Target, an alpha/beta hydrolase from Burkholderiales: MALRTLSDYRVLVVPGLHDSGPEHWQTRWQRLYPAFERVRQDHWDRPDLPRWSARLDQVRAADARPTLLVAHSFGCLTSAHSLADHAHGVAGVLFVAPADPEKFHVVDALPHDHLPCPSIMIASDTDPWMSASSAALWAKRWGSSFINGGDLGHINSESRLGDWLFGQSQLQALVGLAL

Starting design, a 74-residue minibinder: MESFEEKLEKEFEKEAKKKLKTAKDDKEAKELLLKIYNKIVEKYLKEGEENAEKFLEALLKIFYEFIELVLKRK

Co-folded model of the target and the binder:
Amino acid sequence: MALRTLSDYRVLVVPGLHDSGPEHWQTRWQRLYPAFERVRQDHWDRPDLPRWSARLDQVRAADARPTLLVAHSFGCLTSAHSLADHAHGVAGVLFVAPADPEKFHVVDALPHDHLPCPSIMIASDTDPWMSASSAALWAKRWGSSFINGGDLGHINSESRLGDWLFGQSQLQALVGLAL
Amino acid sequence: MESFEEKLEKEFEKEAKKKLKTAKDDKEAKELLLKIYNKIVEKYLKEGEENAEKFLEALLKIFYEFIELVLKRK
């Protein structure tokens, strides 16, 4: 049996606050893989979980292909919230540097059980916004495979990851988990 | 005689034989395979390494082969 490849999936990029600028790994991946789609929010500076999640729901519903979510920071919370309400169609999630739900007062709004699909969470020891230990706790609750990336800051443009081959390899490994 | 890819496959297989004994289901087995993948990455991959892309391609191929074995052992 031949395994599915990444090209068999719809890939949705789910940015966090302030979108992802031109040197952010999410944006670089969209240049490398033009078929990747970005979930666009109306107000990138307003972390409104129900509104952001509703937008993600709308984008998800537009295409029936099995979908992988590639999320960063507040986009991780958006993705988890969306999956808890609507499990259908998402084959896996790559969570990168999740935002702290305590900081946004959304702990009660998030799932506290295993997500309905495989996921990988990559966190950073030096993330100023979310400790690696707190991220690991959420990964345990969600059933995510947890990776501590070490000294990667908030895993954003300032982290200077270039095309981030390690991250890309995790997205490809996620396909294997989704089988 | 032993290529780099053959050495990687032997190392992966050794870890897989040790760890997969504890897996309760396919989900857990696949998660353990990912842990082995990342352990080997941490051991051998240095950022900026000229051969990083070829190394990751080889290791992903091995990872997928073991994923297939998990899926077929019903």

The site centers on the target's helical stretch from Leu165 to Leu177, with strand residues Ile120, Ser145 and Ile147 and loop residues Gly143 and Leu179 nearby. The binder meets it with helices 2 and 3. All structures and binding effects here are computed predictions, not measurements. Mutations are made in the working design, the best binder so far, initially the starting design.

Q: Can I order K27E, E47Q, L60M and I67E together without worrying about losing binding?

A: No, predicted binding drops sharply. In helix 3, Met60 keeps target Ala173 but loses target Gln172, and Glu67 gives up isoleucine's contact with target Gly176. A charge may suit that spot poorly, though no mutation is isolated.

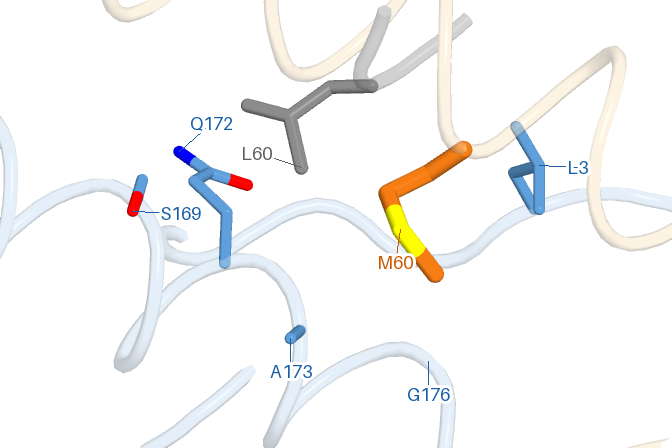
L60M (old side chain gray, new orange) with target Gln172 and Ala173 (blue). Throughout, dashed lines are the polar contacts of just the one model drawn; the text goes by what most predictions agree on, which may be fewer bonds.

Q: Does the E31I, E53D, Y64G, E68S mutant hold the target as well as before?

A: No, its modelled hold is far weaker. Tyr64 in helix 3 lies against target Leu3 and Gly176 and hydrogen-bonds to the target's Gln172 backbone. Glycine loses these contacts and tends to destabilize helices, making it a likely contributor.

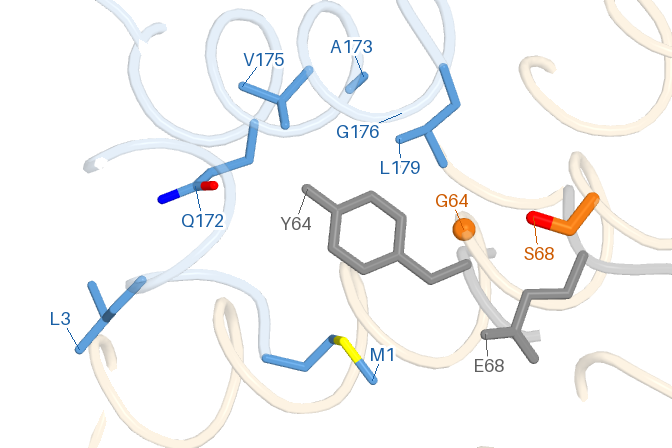
Y64G and E68S with target Leu3, Gln172, Gly176 and Leu179.

Q: Say whether E31M with Y64L raises binding.

A: It doesn't; predicted binding falls steeply. Met31 in helix 2 gains packing against target Ser145, but Leu64 only grazes target Gln172 and Gly176. Leucine probably cannot cover the surface that the ring does.

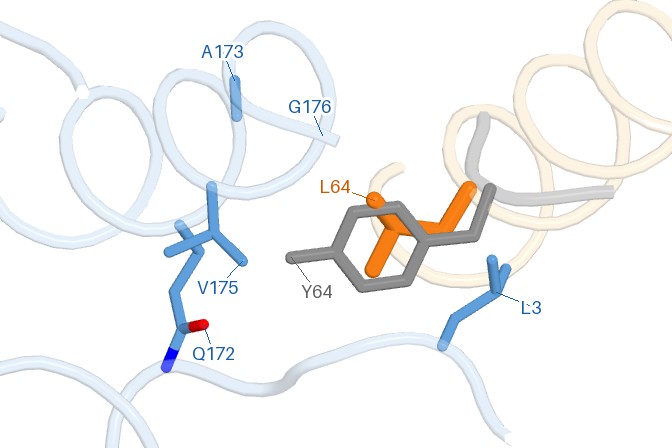
Y64L with target Leu3, Gln172 and Gly176.

Q: Is E47Q with Y64E safe to order?

A: No, binding is expected to drop. Position 47 makes no lasting contact either way. Glu64 still reaches target Leu3 but loses target Gln172 and Gly176, again pointing to the missing ring.

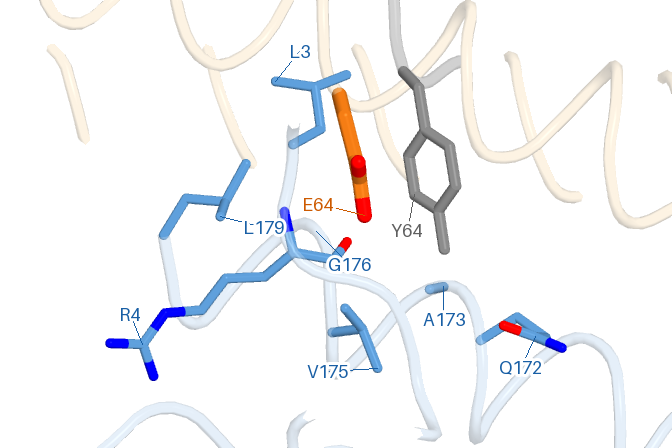
Y64E with target Leu3, Gln172 and Gly176.

Q: Does the binder keep its grip with K30H, L34I, L60M and K72F?

A: No, predicted binding is far weaker. In the working design's helix 2, Lys30 hydrogen-bonds to the backbone of target Leu177 and Leu179, while Leu34 rests on target Ile120 and Leu177. Shorter histidine and beta-branched isoleucine may fit poorly, but the mutant cannot be placed reliably.

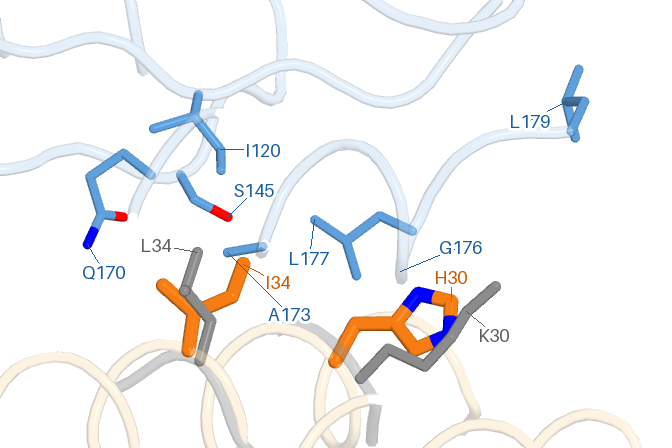
L34I and K30H with target Ile120, Leu177 and Leu179.

Q: Do L34V, E53Q, Y64L and K72R raise binding?

A: They don't; they greatly lower predicted binding. Val34 trades target Ile120 for target Ala173, and Leu64 makes only glancing contacts. A new hydrogen bond from Arg72 to the target's Met1 backbone apparently cannot compensate.

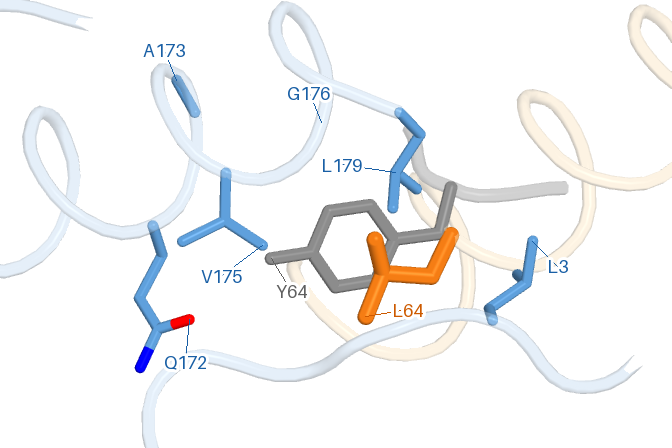
Y64L with target Leu3, Gly176 and Leu179.

Q: Can I order K19R, Y37K, F55L and E68M without risking binding?

A: No, a large loss is predicted, and the binding position becomes uncertain. Of the replaced residues, only Tyr37 in helix 2 has a firm contact, a hydrogen bond to target Ser169. Flexible, charged lysine may be a poor substitute.

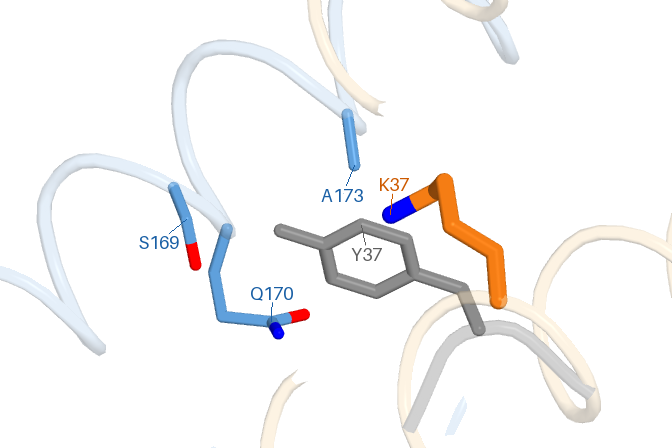
Y37K, overlaid on the working design's pose, with target Ser169, Gln170 and Ala173.

Q: Does the L34A, E53L, L56Q, L71Y mutant hold on as well?

A: No, it is predicted to hold far less well, with no dependable placement. Alanine shortens the side chain facing target Ile120 and Leu177, and Gln56 puts a polar group where helix 3 meets target Leu165. Both could cost hydrophobic packing.

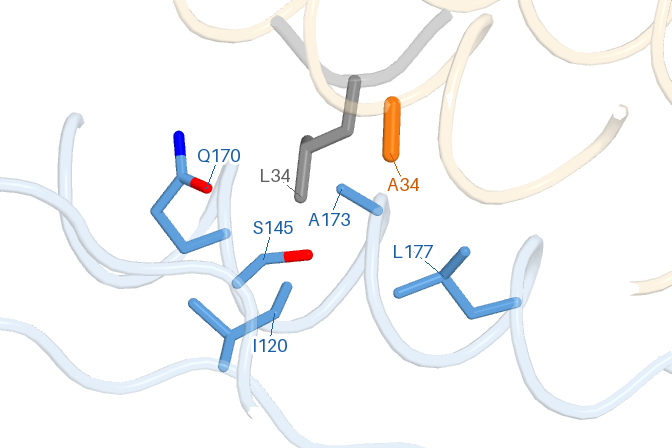
L34A with target Ile120 and Leu177.

Q: Say whether K30V, V41I, E47N and F63M raise binding.

A: They don't; computed binding falls sharply. Valine cannot make Lys30's side-chain hydrogen bonds, and the residues covering target Phe166 and Ala173 also change. Without a trustworthy structure, the cause stays open.

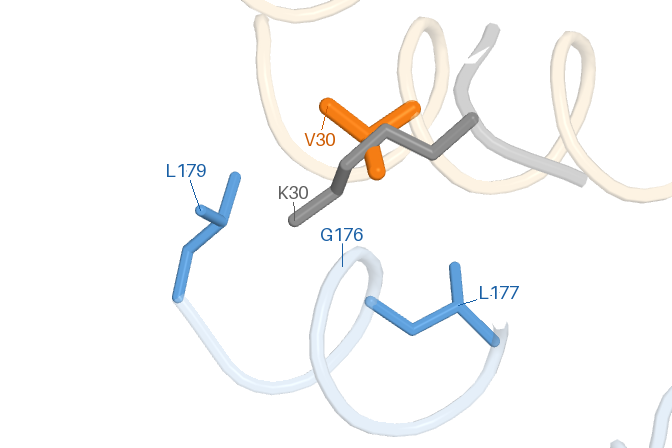
K30V with target Gly176, Leu177 and Leu179.

Q: Can I safely order L32I, Y37M, Y64F and E68M?

A: No, binding is expected to drop greatly. Both interface tyrosines are replaced, removing the hydroxyls that can bond to target Ser169 and Gln172. The complex is too uncertain to show which mutation matters.

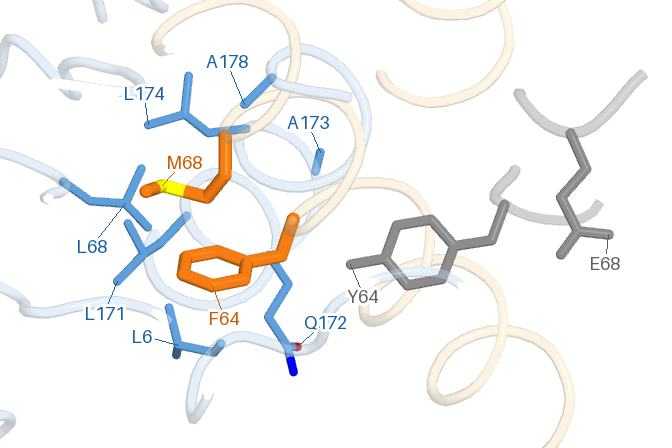
Y64F and E68M, overlaid on the working design's pose, with target Leu171, Gln172 and Ala173.

Q: Is the target held as firmly after E31Q, E47A, L56T and L71V?

A: No, far less firmly in the prediction. Gln31 and Val71 keep their predecessors' contacts, and position 47 still has none. Thr56 loses target Leu165 and only brushes target Ser169, suggesting that this spot needs a larger nonpolar side chain.

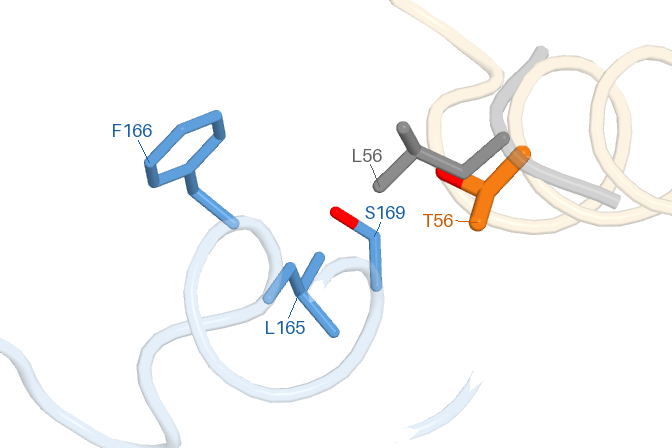
L56T with target Leu165, Phe166 and Ser169.

Q: Does combining E31S, Y37D, L60M and K72F raise binding?

A: It doesn't; predicted binding is much lower, and no clear arrangement emerges. Replacing the ring beside target Ser169 with a short, charged aspartate is one plausible cause, and L60M may contribute.

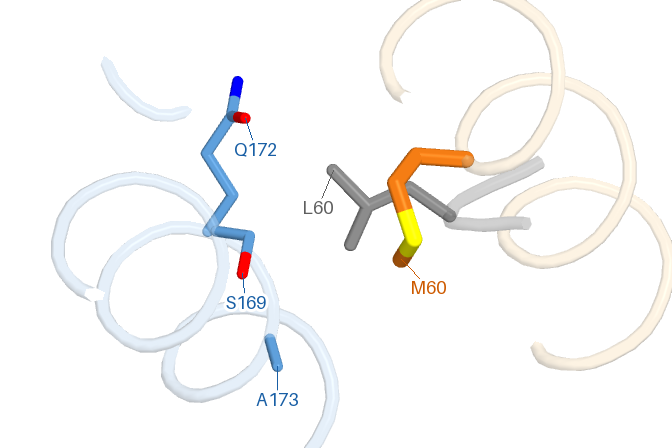
L60M, overlaid on the working design's pose, with target Ser169, Gln172 and Ala173.

Q: Can I order L34K, Y37Q, L60T and Y64V and expect to keep binding?

A: No, a steep drop is predicted. Every mutation alters a contact residue, probably stripping nonpolar surface from both helices, although the mutant's placement is unreliable.

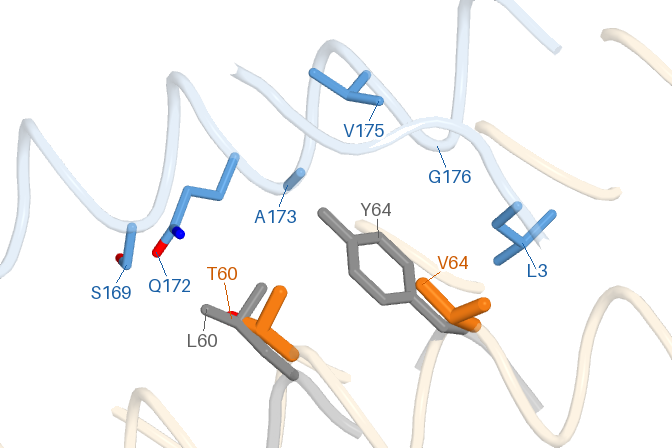
Y64V and L60T, overlaid on the working design's pose, with target Gln172, Ala173 and Gly176.

Q: Does the K27N, E31A mutant still hold on as well?

A: Yes, about as well in the prediction, but it is not carried forward. Lys27 only skims target His114, and Glu31 only skims target Gly143, Ser145 and Leu177, so shortening them apparently costs little.

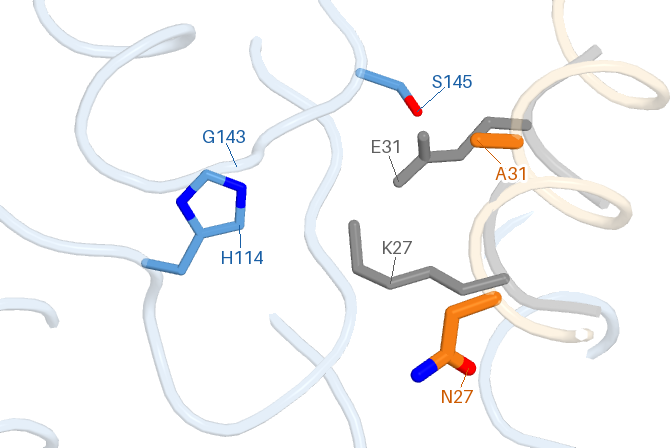
E31A and K27N with target His114, Gly143 and Ser145.

Q: Say whether E31L with F63V raises binding.

A: It doesn't; modelled binding falls greatly, leaving no credible complex. Since position 31 tolerates alanine, suspicion falls on losing Phe63, the helix 3 ring against target Ala173. Harm from Leu31 cannot be excluded.

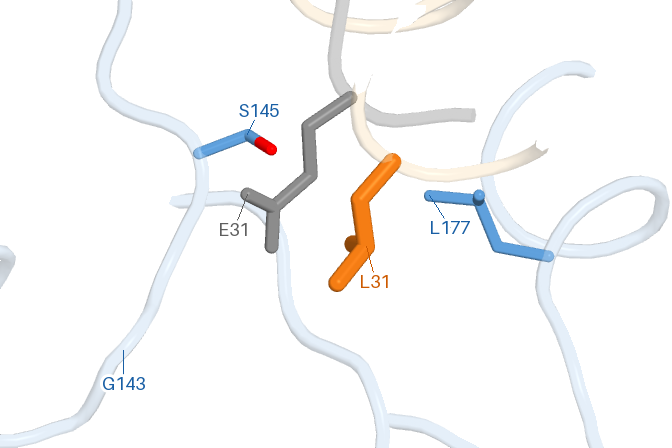
E31L with target Gly143, Ser145 and Leu177.

Q: Can I order E31K with F55L without worrying about binding?

A: Yes, binding is predicted to improve, and this mutant becomes the working design. Lys31 hydrogen-bonds to the backbone of target Gly143; its amine can donate to a carbonyl, which glutamate cannot. Leu55 makes no lasting contact, but neighboring Leu56 gains target Phe166, so either mutation may help.

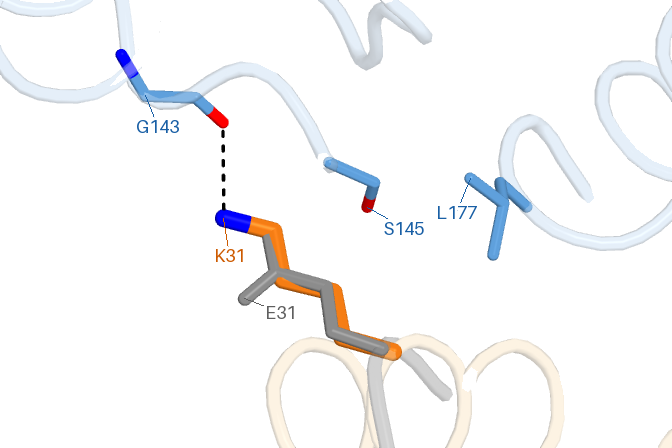
E31K with target Gly143, Ser145 and Leu177.

Q: Does the new working design hold on as well with N38F and L56I?

A: No, its predicted hold weakens, so neither is kept. Phe38 in helix 2 gains packing against target Ile120, Ser145, Phe146 and Ile147 but sacrifices asparagine's hydrogen bond to target Gln170. Ile56 loses target Leu165 and Ser169, while binder Tyr37 and Val41 also lose contacts. The new packing seems not to repay these losses along the target helix.

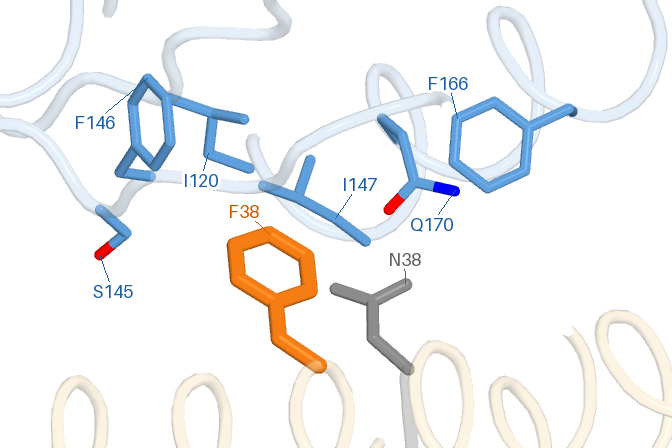
N38F with target Ile120, Ser145, Phe146, Ile147 and Gln170.

Q: Say whether Y37F, E49V, Y64F and E68Q raise binding.

A: They do in the prediction, and all are kept. Both tyrosine hydrogen bonds go, but Phe37 presses against target Ser169, and Phe64 leaves target Leu3 to lie across target Gln172, Val175, Gly176 and Leu179. Val49, in a loop, and Gln68 make no lasting contact. The rings seem to matter more than their hydroxyls, although no mutation is isolated. The earlier loss with Y64F may therefore reflect its companions, such as Y37M.

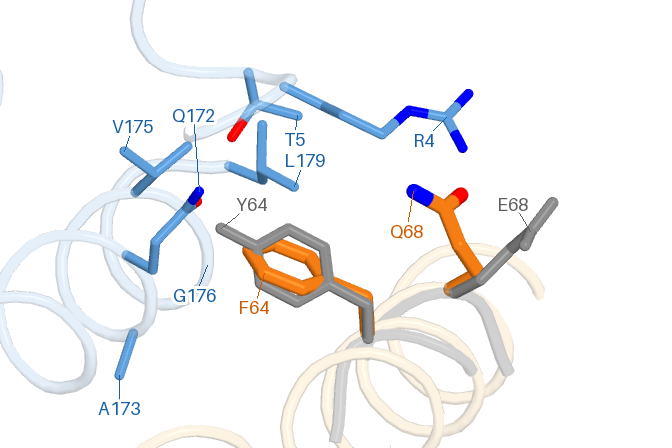
Y64F and E68Q with target Gln172, Val175, Gly176 and Leu179.

The best design overall carries E31K, Y37F, E49V, F55L, Y64F and E68Q: MESFEEKLEKEFEKEAKKKLKTAKDDKEAKKLLLKIFNKIVEKYLKEGVENAEKLLEALLKIFFEFIQLVLKRK

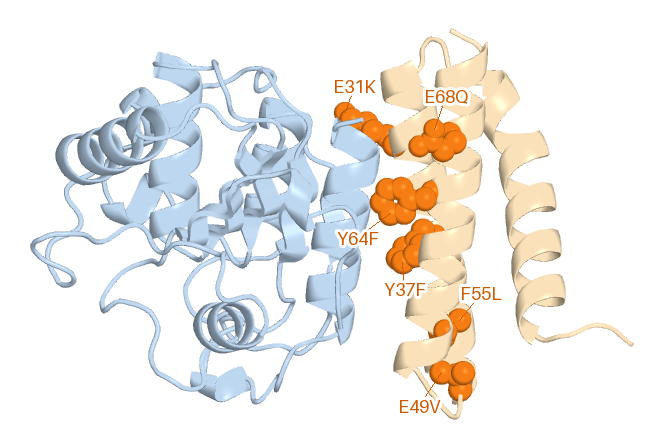
The final complex, with the target pale blue, the binder pale orange and side chains changed from the start as orange spheres.

The predictions favor a largely nonpolar binder face along the target helix. That means aromatic rings at binder positions 37 and 64, both phenylalanine in the best design, and Phe63 against target Ala173. They also favor keeping leucine at 34 against target Ile120 and Leu177, at 56 against target Leu165 and Ser169, and at 60 against target Ser169 and Gln172. Binder Val41, Ile67 and Leu71 complete this face.

The favored polar contacts are binder Lys30 and Lys31 reaching the target backbone, and binder Asn38 pairing with target Gln170. Because the mutations come in groups, each preference is an inference. Taken together, the predictions argue against removing the rings, shrinking the contact leucines, adding charge to the nonpolar face, or trading contacts on the target helix for bulk near its strands.